# Side-chain swaps in a minibinder for D-alanine–D-alanine ligase

A loop methionine, flanked by glycine, threonine and prolines, marked the binding site on bacterial D-alanine–D-alanine ligase, an enzyme of cell-wall synthesis. Beside that loop ran a helix bearing both greasy and acidic side chains.

Target sequence: MDFPVIVKPCCGDSSVGVCIAHNQQEYKAALMEAFSYENQVVVEQFITGREFSVAVVDGKAYPVVEIAPLEGFYDYKNKYSAGSCVETCPADLSASLTKEMQMYAEKGYEALNLQAYARLDFLMEEDGSMYCLEANTLPGMTPTSLIPQEARVIGMNYPQLCEKLIEVSLKKYQ

Starting binder, 68 residues: GPDEDKPIVTLRAEDGLLIIEKDGKEVVLQVGESEDADPAEYRAMVQAVKESLLAANYRIRLLDEELQ

The binder's third strand lay across the site, reaching from target Y173 to M141, while its helix faced target P143, Y158, P159 and E163. All complexes were modelled, so every structure and binding outcome here is a prediction rather than a measurement. Each variant was compared with the template, the best design up to that point.

## E41L

E41L, in the binder's helix, was predicted to be harmful and was dropped. The glutamate had hydrogen-bonded to target T142 and T144 and rested against P143. Leucine cannot make those side-chain bonds, but the variant could not be placed reliably on the target, leaving the cause uncertain.

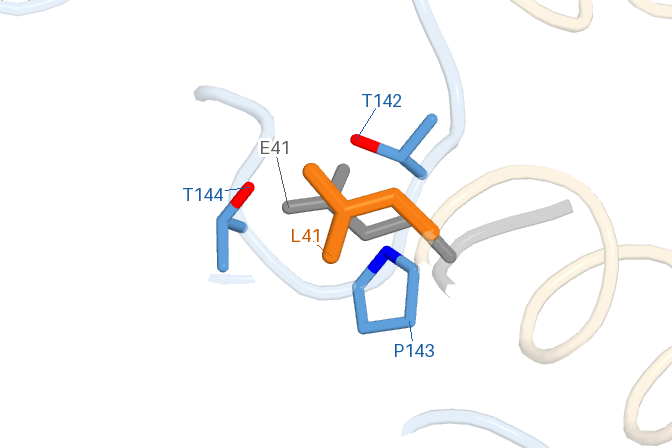
Binder swap E41L near target T142, P143 and T144, with the old side chain gray, the new one orange and target residues blue. Throughout, dashed lines are the polar contacts of just the one model drawn; the text counts only contacts that most of the models share.

## A56K

A56K came out far ahead in the prediction and became the template. This helix alanine had only grazed target E163, whereas lysine formed a salt bridge with it, a plausible source of the gain. Elsewhere, binder E33 gained a hydrogen bond to target S145, and binder E41 lost contact with target T144.

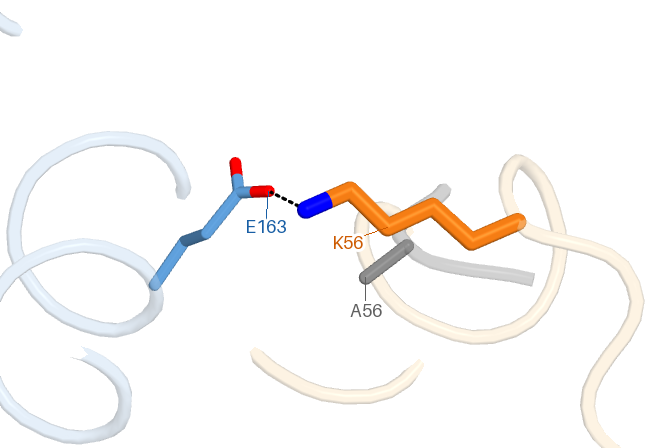
Binder swap A56K beside target E163.

## K22M

With K22M, in the second strand, predicted affinity was much higher, and the swap was kept. Both side chains lay against target L170, so the contacts alone did not explain the gain. An uncharged methionine may suit that hydrophobic surface better than lysine.

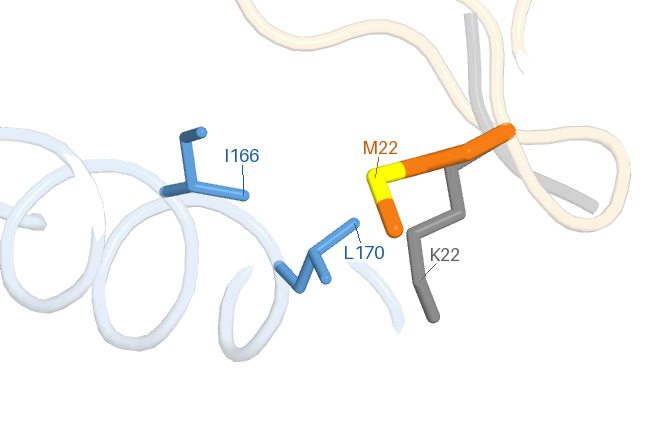
Binder swap K22M with target I166 and L170.

## A44L

A44L was predicted to be harmless but no improvement, so the template stood. Alanine and leucine both met target P143 from the binder's helix, and the extra bulk found no new partner.

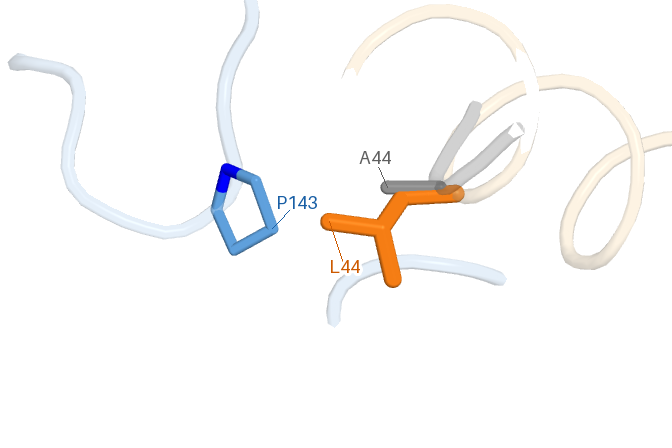
Binder swap A44L beside target P143.

## V28Y and E33Y

V28Y and E33Y together underperformed in silico and were discarded. In the third strand, Y28 gave up valine's packing on target L138 and made a backbone hydrogen bond to target Y117. In the following loop, Y33 lost glutamate's bond to target S145. Binder V31 also lost its backbone bonds to target M141 and T142. Neither swap was tested alone, so the blame could not be assigned.

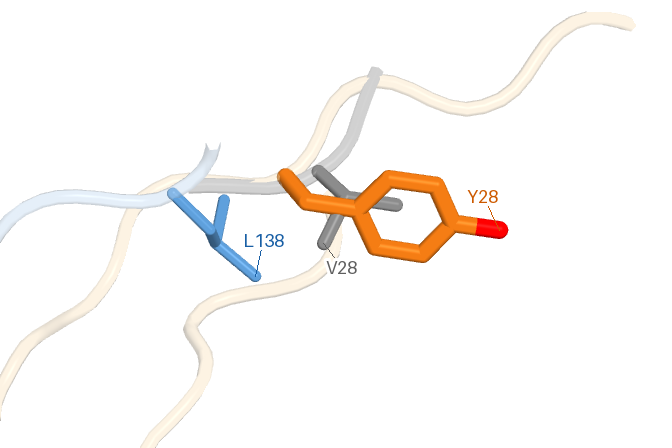
Binder swap V28Y beside target L138.

## E26R

E26R left predicted affinity about the same and was not adopted. This third-strand position hydrogen-bonded to target Y173 through its backbone both before and after, which probably explains why reversing the charge mattered little.

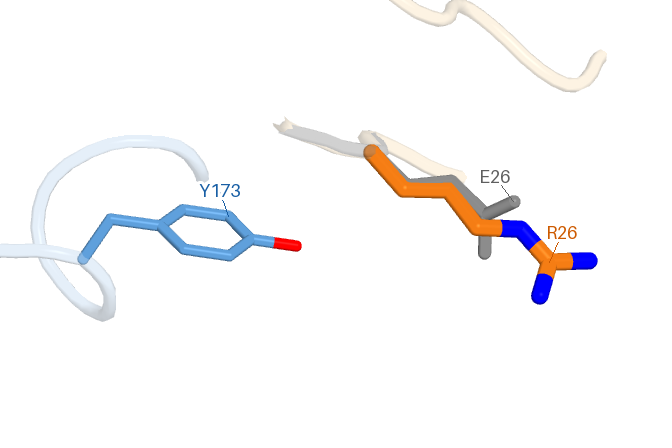
Binder swap E26R beside target Y173.

## V31M

The V31M variant was expected to be a much weaker binder and was set aside. The loop valine had paired its backbone with those of target M141 and T142, while methionine merely brushed T142. Binder L29 also came away from target Y117 and L165. The longer side chain may have displaced the loop, and new hydrogen bonds from binder E41 did not compensate.

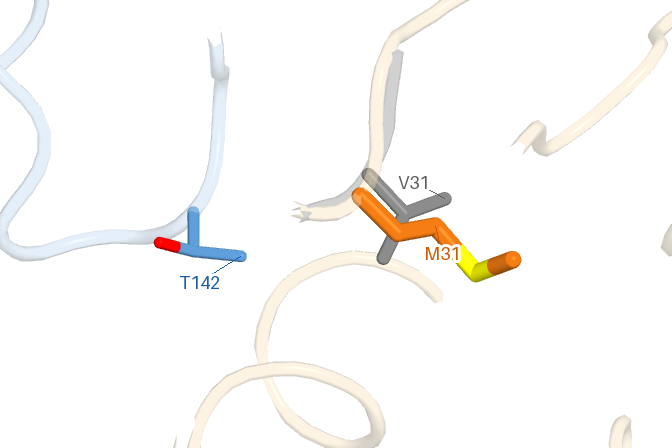
Binder swap V31M beside target T142.

## E26I

E26I came out level in the prediction, leaving the template unchanged. The backbone bond to target Y173 persisted with isoleucine, as with glutamate and arginine, suggesting that this side chain contributed little.

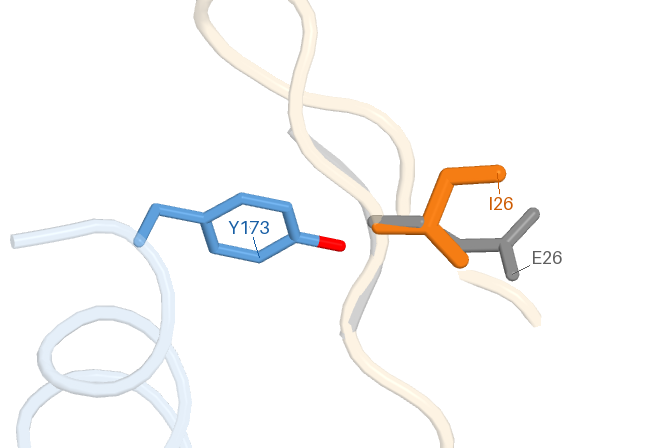
Binder swap E26I beside target Y173.

## K25Y

K25Y, in the third strand, performed about as well as the template in silico and was not retained. Tyrosine covered target L170 and Y173, just as lysine had. Binder M22 newly reached target I166 and binder K56 formed a salt bridge with target E167, without a clear net benefit.

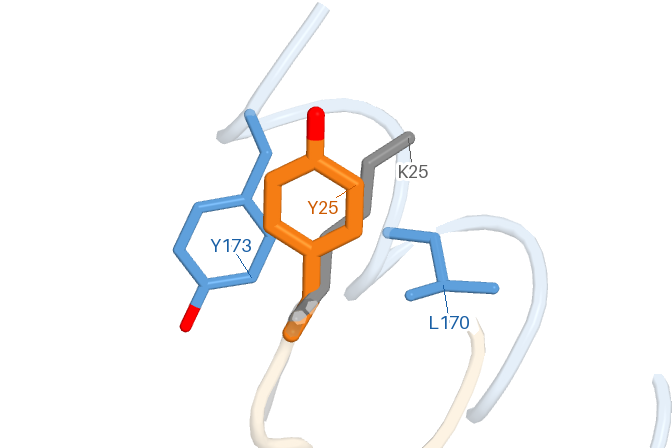
Binder swap K25Y with target L170 and Y173.

## G32H

G32H was predicted to be very harmful and was dropped. The loop glycine had sat lightly against target G140, M141 and T142, and histidine only skimmed T142. Binder Q30 lost its packing on target P139 and G140, and binder L29 left target Y117, although binder E33 gained a salt bridge to target R119. The loop may need glycine's small size or backbone freedom.

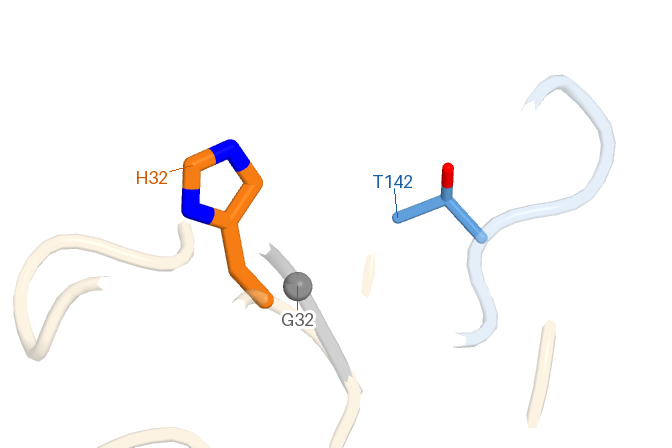
Binder swap G32H beside target T142.

## M45Y

Predicted affinity was far lower with M45Y, so methionine stayed. It had nestled against target M141 from the binder's helix. The variant gave no trustworthy bound arrangement, so a poor fit of the rigid ring remained only a guess.

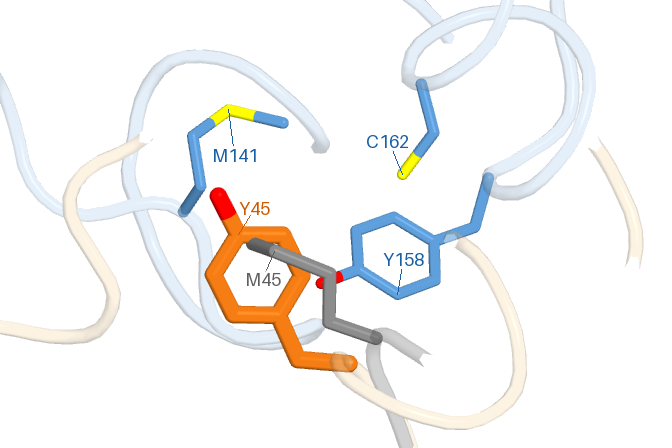
Binder swap M45Y with target M141, Y158 and C162.

## Q30R and S52V

Q30R and S52V together outperformed the template in silico and replaced it. In the third strand, arginine preserved glutamine's packing on target L138, P139 and G140 and its backbone bond with M141, adding a hydrogen bond to the L138 backbone. In the helix, valine gave up serine's hydrogen bond to target E163 but packed against both E163 and P159. Binder K56 also gained a salt bridge to target E167. Either swap, or both, could have supplied the gain.

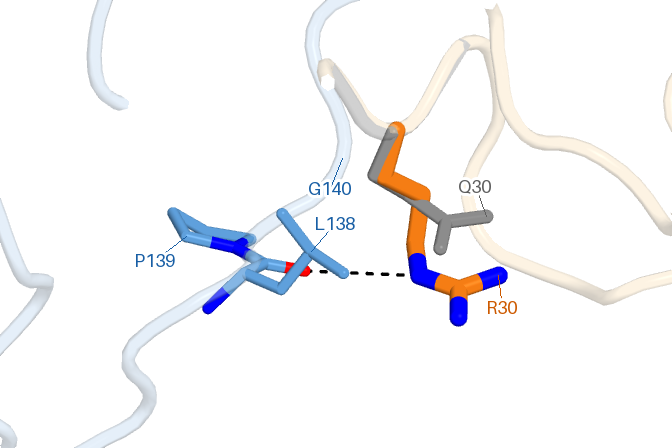
Binder swap Q30R with target L138, P139 and G140.

## A48K

A48K fell far behind in the prediction and was discarded. The helix alanine had fitted against target Y158 and P159, but lysine kept only Y158. Binder E41, A44 and V49 lost their packing on target T142, P143 and I166, respectively, as though the longer side chain had pushed the helix away.

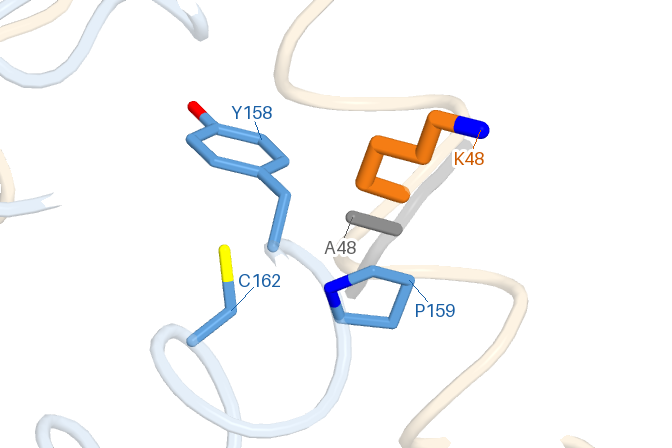
Binder swap A48K with target Y158, P159 and C162.

## V27E

V27E was expected to make a far weaker binder and was not kept. This third-strand valine had lain against target I166, S169 and L170. Glutamate lost I166 and formed a salt bridge with target K172, while binder K56 lost its bridge to target E167. The new ion pair apparently could not offset placing a charge on a largely hydrophobic patch.

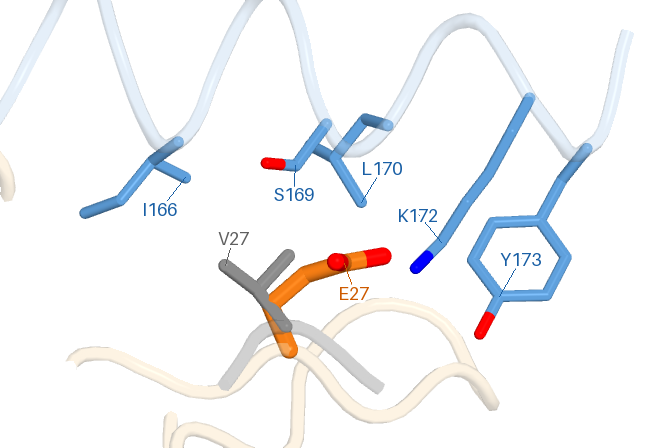
Binder swap V27E with target I166, S169, L170, K172 and Y173.

## A48L

A48L underperformed badly in silico, and alanine remained. Leucine still touched target Y158 and P159, but binder L29 lost target Y117 and L165, and binder K25 lost target L170. Since charged and hydrophobic replacements both fared poorly, size was the likelier problem.

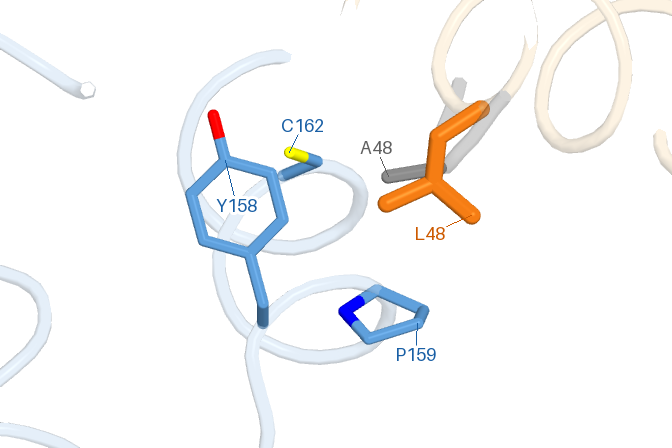
Binder swap A48L with target Y158, P159 and C162.

## E41F

E41F was predicted to be neutral and was not adopted. In this template, glutamate simply packed on target T142, and phenylalanine did likewise. Leucine had been tested when E41 still hydrogen-bonded to target T142 and T144, so the differing outcomes may reflect the template as much as the side chain.

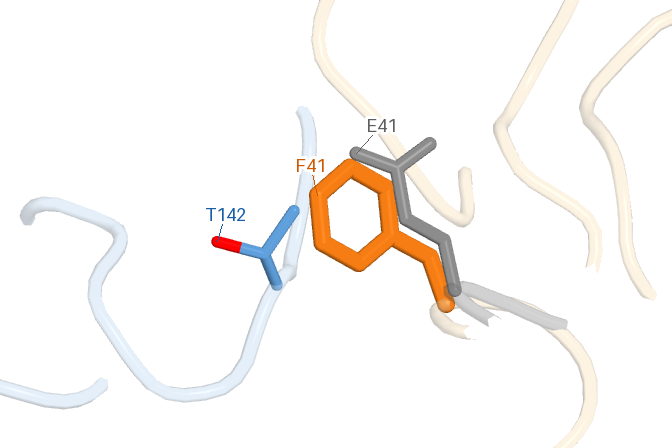
Binder swap E41F beside target T142.

## The final design

The best design carried K22M, Q30R, S52V and A56K. It came out far ahead of the start in the prediction, with a confidently modelled interface.

Final binder: GPDEDKPIVTLRAEDGLLIIEMDGKEVVLRVGESEDADPAEYRAMVQAVKEVLLAKNYRIRLLDEELQ

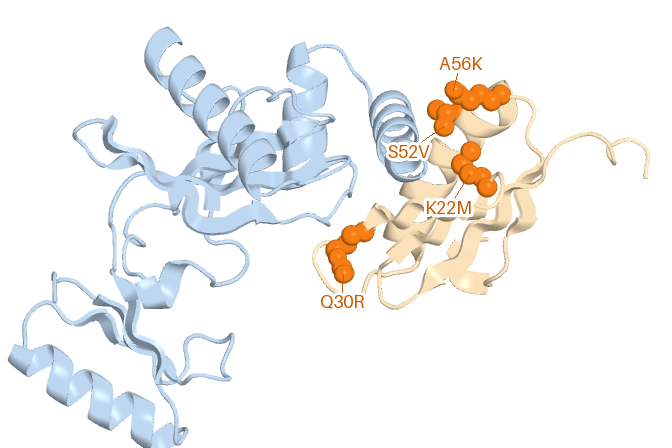
The whole final complex, with the target pale blue, the binder pale orange and side chains that differ from the start as orange spheres.

## What this target wants

Along the target's helix, the predictions favored hydrophobic side chains on I166 and L170, supplied by binder I20, M22, V27 and V49, with binder L29 covering target Y117 and L165. They also favored a positive charge at binder position 56, facing target E163 and E167.

At the target's loop, the favored design paired the backbones of binder R30 and V31 with target M141 and T142, kept glycine at 32 and laid binder M45 on target M141. Binder position 48, against target Y158 and P159, did best as alanine. Arginine at 30 and valine at 52 were supported only as a pair.

Binder positions 25, 26 and 44 tolerated the swaps tried without clear gain, and position 41 gave mixed results. The predictions argued against a negative charge at 27, larger side chains at 31, 32 and 48, tyrosine at 45, and paired tyrosines at 28 and 33.